Q: What is the target, and where does the binder sit?

A: It is a Pseudomonadota protein of the glyoxalase/bleomycin resistance protein/dioxygenase superfamily. The site spans several strands, nearby loops, a helix and the proline-rich C-terminal tail. All structures and outcomes here are computed predictions, untested by experiment.

Q: The target sequence is: MNAPAAVPHPTASDAAGIVPVKLAHYVIRAKKFQDMLAWYRKVFHLKTSFEAPVIAFLTYDEEHHRIAFLNTEHLPSPDTMRTGIDHIAFTYRNIGDLLGNFERLQKDGITPFWCINHGMSTSMYYRDPDGNEIELQIDNFPTMDECKAWFASPEFAANPIGVQFDPDALLAKLRAGVPESELLKQGAAPLAKEKEYIFTTLPPPPG

The starting design, a 79-residue minibinder, is: MLDRHMSPTRRYIARFMLARAKERLREDPDGVDPAVVLARVFGILVDEDNPRYRRLARYRDRMSPDPAARLFDRIAERL

Here is the predicted structure of the unmutated complex.
């Protein structure tokens, strides 16, 4: 018993329970406009929906655009920590895609600056040419119920930040046939000693 | 030197965690384990079988609350 879609103007729905359908896209003010376009095209395999000197619309799926760029080369460079958006995160299908993308990007000199297993996600953080932080991740739990149990767990309460990992070591384990369930555990591929900078700056223990 | 391996947000949060741990040392010295604090700040698995964690545990085993508070301050200054 629905009104025909082509006849009347839409009326307001019952306001209780109205929520967005999806995150449509976001827009970046880009200081290094061309470097930013090249980086995002490389990292995400973006296709161009529209490009002009002052604006570009790019996408990786069926949406008309997912990431847009405004050329703001005349504005000051982003600097100093201020209240605002900290980072944007993108989820990949599985650990194989995440690490395969890591390997591909590494060959092009694009490397993550922070790799951490948050518990609910295995995450790799990158900086774009303007210094914005981009998180590439996978969900470690196949269901929301398992994820909710993790948030309620003593393990999460004890360390809500997570445990760092070495992405090269994790990739090597994947290729050696280590099961995904083991790769997604915190501690699966600890950083090499040379990369754990706390130990290069700590004073010796007393006594 | 530490800034090469941490984001500004991570450094801010690390400084906050160290300051909170220092306050807790004053209020309840036996309730703060410096090895656990450092492991959380730097993303090291808290596990006695983890050699990285055992390195941090040496600070717990050899440190009273005042030296632990000074260590937290020193690390926060370097972040």
């Amino acid at each position: 018993m629905n009104a025909p879609a082509a006849v009347p103007h839409p009326t307001a729905s019952d306001a209780a329970g109205i929520v967005p359908v999806k995150l449509a896209h976001y827009v970046i003010r880009a200081k290094k406009f061309q470097d930013m376009l090249a980086w995002y095209r490389k990292v995400f395999h973006l296709k161009t929906s529209f490009e002009a000197p002052v604006i570009a619309f790019l996408t990786y799926d069926e949406e008309h655009h997912r990431i847009a760029f405004l050329n703001t080369e005349h504005l000051p460079s982003p600097d100093t920590m201020r209240t605002g958006i900290d980072h944007i995160a993108f989820t990949y299908r599985n650990i194989g895609d995440l690490l395969g993308n890591f390997e591909r990007l590494q060959k092009d000199g694009i490397t993550p600056f922070w790799c951490i297993n948050h518990g609910m996600s295995t995450s790799m953080y990158y900086r774009d040419p303007d210094g914005n932080e981009i998180e590439l991740q996978i969900d470690n739990f196949p269901t929301m119920d398992e994820c909710k149990a993790w948030f309620a767990s003593p393990e999460f309460a004890a360390n809500p930040i997570g445990v760092q990992f070495d992405p090269d070591a994790l990739l090597a384990k994947l290729r050696a046939g280590v099961p995904e369930s083991e790769l997604l555990k915190q501690g699966a591929a600890p950083l090499a000693k040379e990369k754990e900078y706390i130990f290069t700056t700590l004073p010796p223990p007393p006594g | 030197m530490l800034d090469r391996h941490m984001s500004p947000t991570r450094r801010y949060i690390a400084r906050f965690m160290l300051a909170r741990a220092k306050e807790r040392l004053r209020e309840d010295p036996d309730g703060v384990d410096p090895a656990v604090v450092l492991a959380r700040v730097f993303g090291i698995l808290v596990d006695e079988d983890n050699p990285r964690y055992r390195r941090l545990a040496r600070y717990r085993d050899r440190m009273s609350p005042d030296p632990a508070a000074r260590l937290f301050d020193r690390i926060a200054e370097r972040l």

Each round is compared with the baseline, the best design so far. What do the substitutions Y59T and R74K do?

A: Predicted affinity is far lower, and the binder has no reliable placement. Its Y59, in helix 3, lies along target residues L202 to P205 and hydrogen-bonds to the P203 backbone, whereas its R74, in helix 4, only grazes P203. Aromatic rings pack well against prolines, so losing the tyrosine is the likelier cause, though it is not isolated.

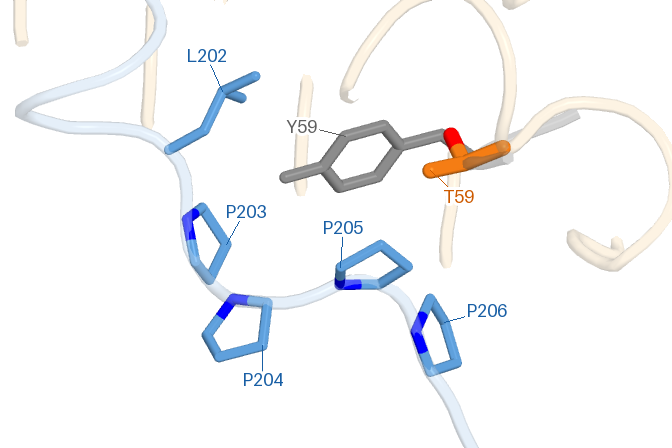
Y59T is overlaid on the baseline pose beside target L202 to P206, with the old side chain gray, the new one orange and target residues blue. Throughout, dashed lines are the polar contacts of just the one model drawn; the text follows the consensus of the predictions, so the two can differ.

Q: What about G43Y?

A: The modelled interaction gets much weaker, with no dependable pose. The binder's G43, in a loop, forms a backbone-to-backbone hydrogen bond with target Q164. That close approach may need glycine's small size or flexibility.

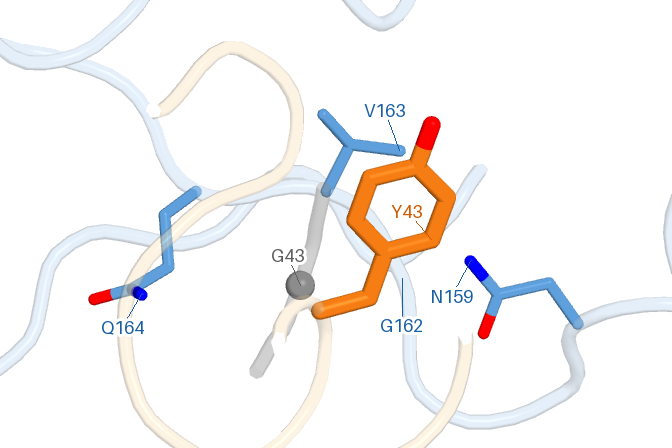
G43Y is overlaid on the baseline pose near target G162, V163 and Q164.

Q: And S7D, R55V and Y59H together?

A: They are predicted to diminish binding greatly, leaving the pose uncertain. In the baseline, the binder's loop residue S7 touches target F113, and in helix 3 its R55 rests on target F199 while its Y59 follows the tail. With three contacts changing at once, no single substitution can be blamed.

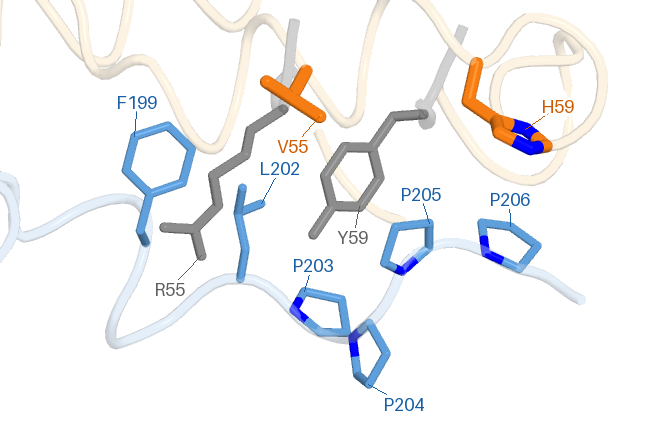
Y59H and R55V are overlaid on the baseline pose by target F199 and L202 to P206.

Q: How does M6D fare?

A: Predicted affinity decreases sharply, and no convincing complex forms. The binder's M6, in the N-terminal loop, leans on target Y197. A short, charged aspartate is probably a poor replacement for a flexible, nonpolar side chain against that ring.

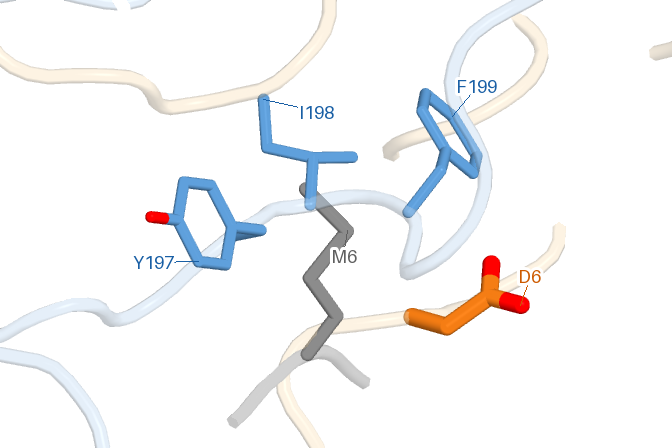
M6D is shown with target Y197, I198 and F199.

Q: What happens with R40I and G43L?

A: The pair is predicted to be very harmful, and the binder's position becomes unclear. Its R40, in helix 2, contacts target A158 and N159 and hydrogen-bonds to the A158 backbone, which an isoleucine side chain cannot do. Leucine also puts bulk where tyrosine fares badly, so either substitution could be responsible.

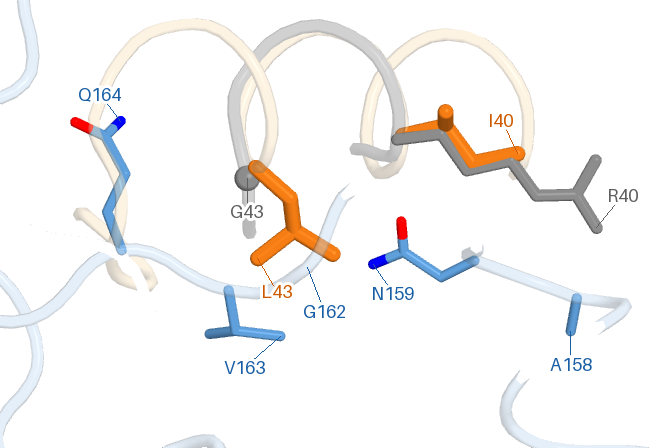
G43L and R40I are overlaid on the baseline pose near target A158, N159 and Q164.

Q: And H5V with F42I?

A: Predicted affinity is much lower, again without a trustworthy pose. The binder's H5, in the N-terminal loop, and F42, in helix 2, both touch target Y197, and F42 also meets target I198. The smaller, branched replacements may cover this patch less well than the rings do.

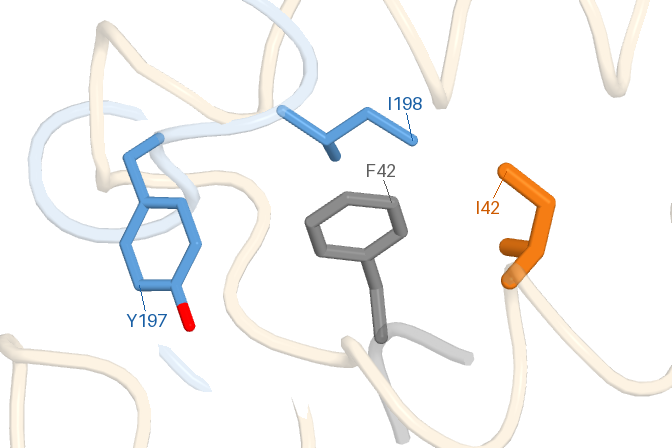
F42I is overlaid on the baseline pose beside target Y197 and I198.

Q: What does R52A do?

A: It is predicted to boost binding, and this variant becomes the baseline. The binder's R52, in helix 3, makes a salt bridge with target E196 and a hydrogen bond to the L191 backbone. Alanine gives up both but still touches target K193 and F199. Nearby, binder L45 gains contact with target G187, while binder I44 leaves F199. The contacts do not readily explain the gain; perhaps confining a long arginine beside the positive K193 costs more than its bonds return.

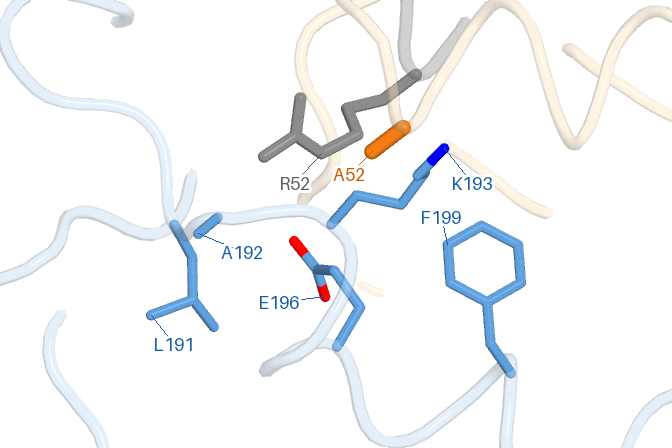
R52A is shown with target L191, K193, E196 and F199.

Q: From there, what about S7D and A52S?

A: The modelled interaction gets weaker. The binder's S7 only brushes target F113, R127 and E133 in this baseline. Aspartate settles against F113 but brings its negative charge near E133, a plausible penalty. Serine at binder position 52 keeps target F199 and loses K193, and this round cannot separate the two effects.

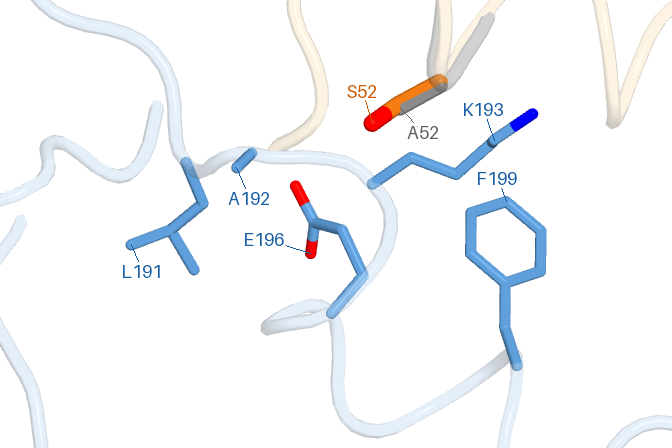
A52S is shown with target K193, E196 and F199.

Q: How do H5L, P8S and R10Y fare?

A: Predicted affinity increases, and all three are carried forward. In binder helix 1, P8 rests on target M81, whereas serine hydrogen-bonds to target D86 and E133. It also bonds to E133 through its backbone, where proline has no amide hydrogen to offer. Binder Y10 keeps the arginine's contact with target W114 and adds H118 and I161, while binder L5 stays on target Y197.

Elsewhere, the binder's M6 and S7 gain contact with W114, though its T9, Y12 and R40 give up some interactions. The new hydrogen bonds and aromatic packing plausibly both help, but the credit belongs to the set.

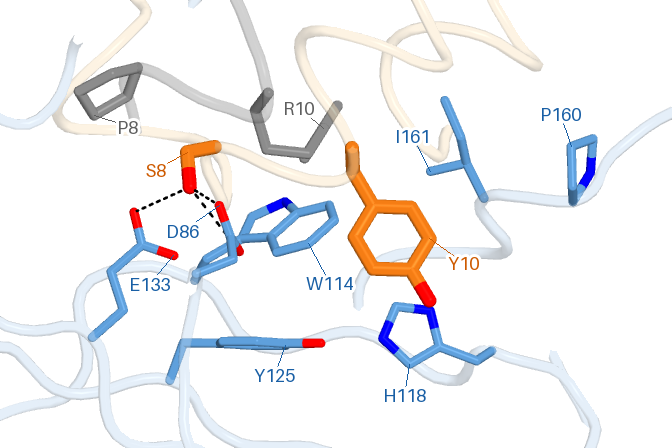
R10Y and P8S are shown with target D86, W114, H118, E133 and I161.

Q: And L45V?

A: Predicted affinity is lower. The binder's loop residue L45 lies against target V163 and G187, which the shorter valine hardly reaches. Binder A52 also loses target F199, and a new hydrogen bond from binder R78 to the target's T201 backbone apparently does not compensate.

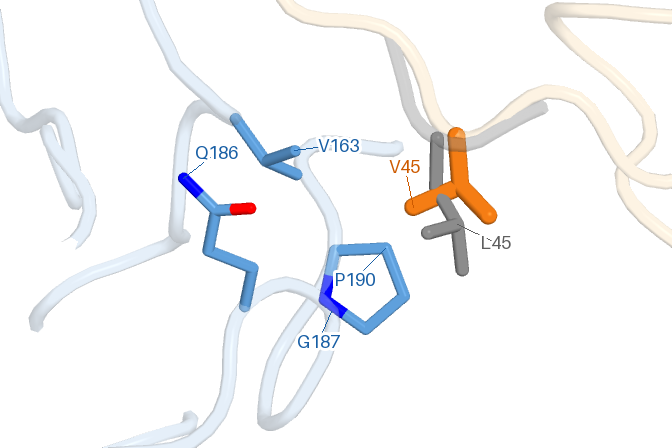
L45V is shown with target V163, G187 and P190.

Q: What comes of L5P, D61E and R62P?

A: They are predicted to be harmless but bring no gain, so the baseline stays. Proline at binder position 5 still touches target Y197. In helix 3, position 61 has no lasting target contact either way, and R62P gives up target P206. Small shifts elsewhere, including binder Y12 returning to target M81, may offset that loss.

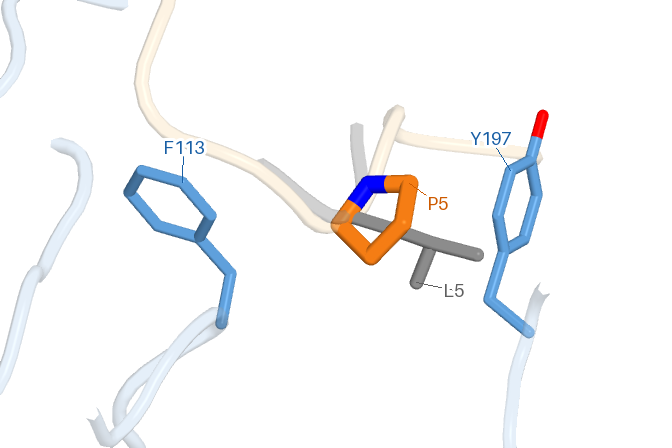
L5P is shown with target F113 and Y197.

Q: What about V41K?

A: It is predicted to diminish binding severely, with no reliable pose. The binder's V41, in helix 2, only skims target I161, so lost contact explains little. A long, charged lysine might crowd that nonpolar spot or disturb the binder's own packing.

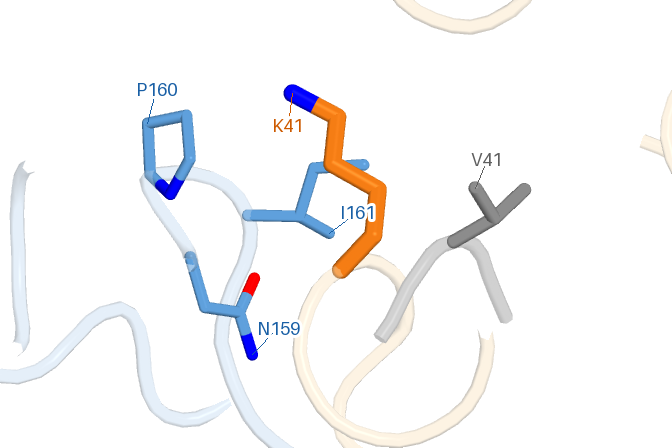
V41K is overlaid on the baseline pose near target N159, P160 and I161.

Q: And D3A with L5H?

A: The modelled interaction gets stronger, and both enter the baseline. Binder position 3 keeps its backbone hydrogen bond to target R127, and binder R4 adds another. The restored histidine touches target Y197, as leucine does. The loop may sit better against R127, but neither substitution is tested alone.

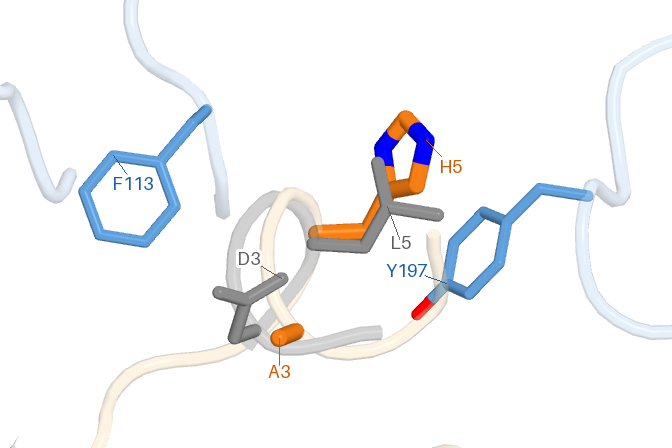
L5H and D3A are shown with target F113 and Y197.

Q: What does A52S do by itself?

A: Predicted affinity is about the same, and alanine stays. The binder's A52 now makes only glancing contact with target L191 and F199. Serine touches target E196, while binder L71 loses target P203. This points toward S7D as the trouble in the earlier pair, although the baseline has since changed.

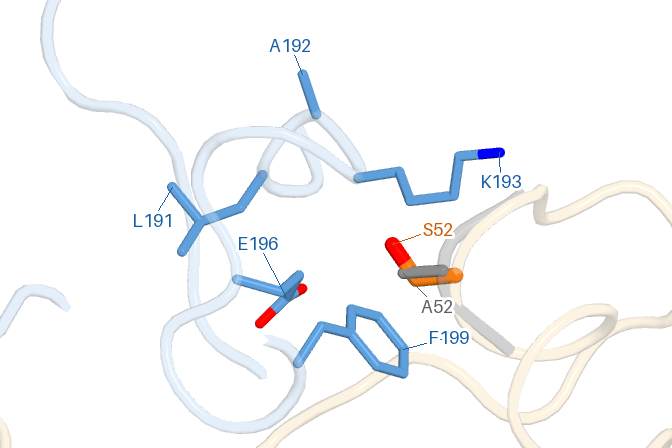
A52S is shown with target L191, E196 and F199.

Q: How about M6D with R74W?

A: Predicted affinity decreases greatly. The binder's M6 now nestles against target W114 and I161, whereas aspartate merely grazes F113, R127 and E133. The surrounding loop rearranges: binder L2 and H5 leave target Y197, and binder R4 loses its bond to R127. Binder W74 does gain packing against target P203. M6D is the likelier cause, given its earlier result alone.

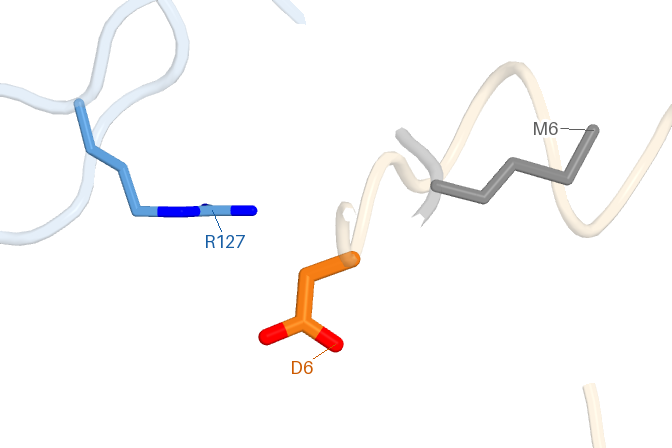
M6D is shown near target R127, with the old binder overlaid on the new pose.

Q: And L2Q, V41W and R55W?

A: Together they are predicted to be very harmful, leaving no credible pose. The binder's loop residue L2 contacts target Y197 and T201, its V41 lies near target I161, and its R55 rests on target F199. Glutamine is more polar than leucine and either tryptophan could be too bulky, but the cause is unresolved.

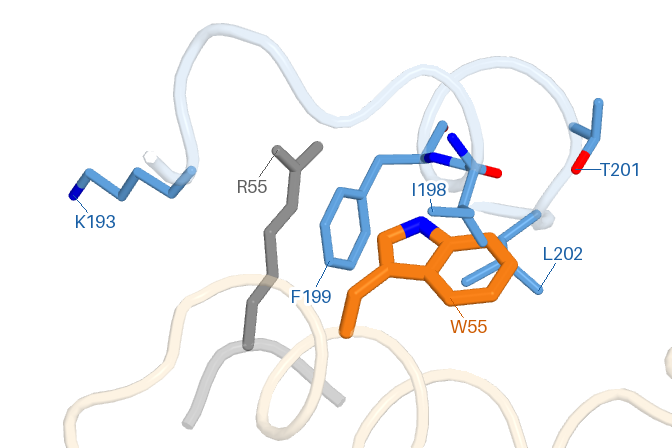
R55W is overlaid on the baseline pose near target K193, F199 and L202.

Q: What does R55H do?

A: The modelled interaction is essentially unchanged, so arginine stays. Histidine keeps target F199 and adds K193 and P205, and binder A52 regains K193. Additional contacts do not necessarily raise predicted affinity.

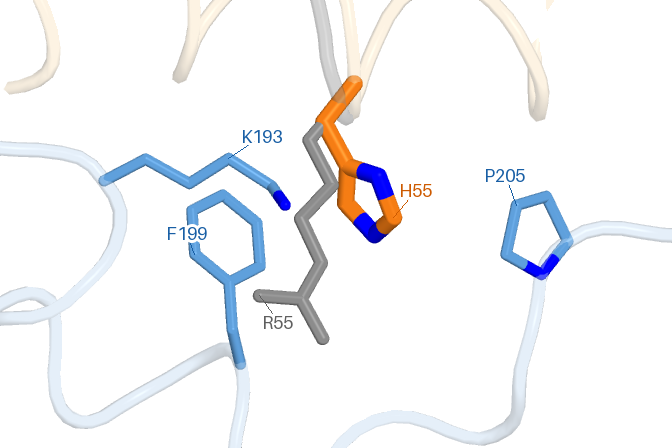
R55H is shown with target K193, F199 and P205.

Q: Which design ranks best overall?

A: The one carrying D3A, P8S, R10Y and R52A, whose predicted affinity is far higher than the starting design's and whose interface is confidently modelled.

Its sequence is: MLARHMSSTYRYIARFMLARAKERLREDPDGVDPAVVLARVFGILVDEDNPAYRRLARYRDRMSPDPAARLFDRIAERL

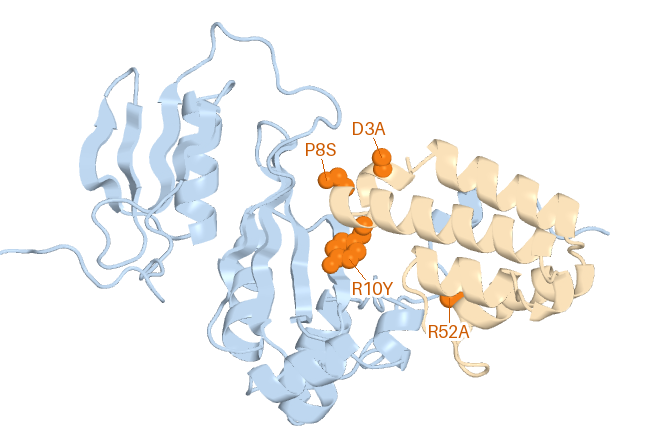
The whole final complex shows the target in pale blue and the binder in pale orange, with side chains that differ from the start as orange spheres.

Q: What does this target want from a binder?

A: The predictions favor small hydrogen-bonding side chains at binder positions 7 to 9, facing target D86, H87 and E133, with nonpolar M6 and aromatic Y10 covering target W114 and I161. The binder's backbone bonds to target R127 through positions 3 and 4, and to target Q164 through F42 and G43. Position 45 benefits from leucine's reach, and a small residue suffices at 52. Arginine or histidine at 55 covers target F199, while binder Y59, supported by L71 and I75, lines the target's tail.

The predictions argue against aspartate at binder position 6, lysine at 41, bulk at 43 and a shorter side chain at 45. Less certainly, because those substitutions come in groups, they also disfavor a negative charge at 7 and replacing F42 or Y59.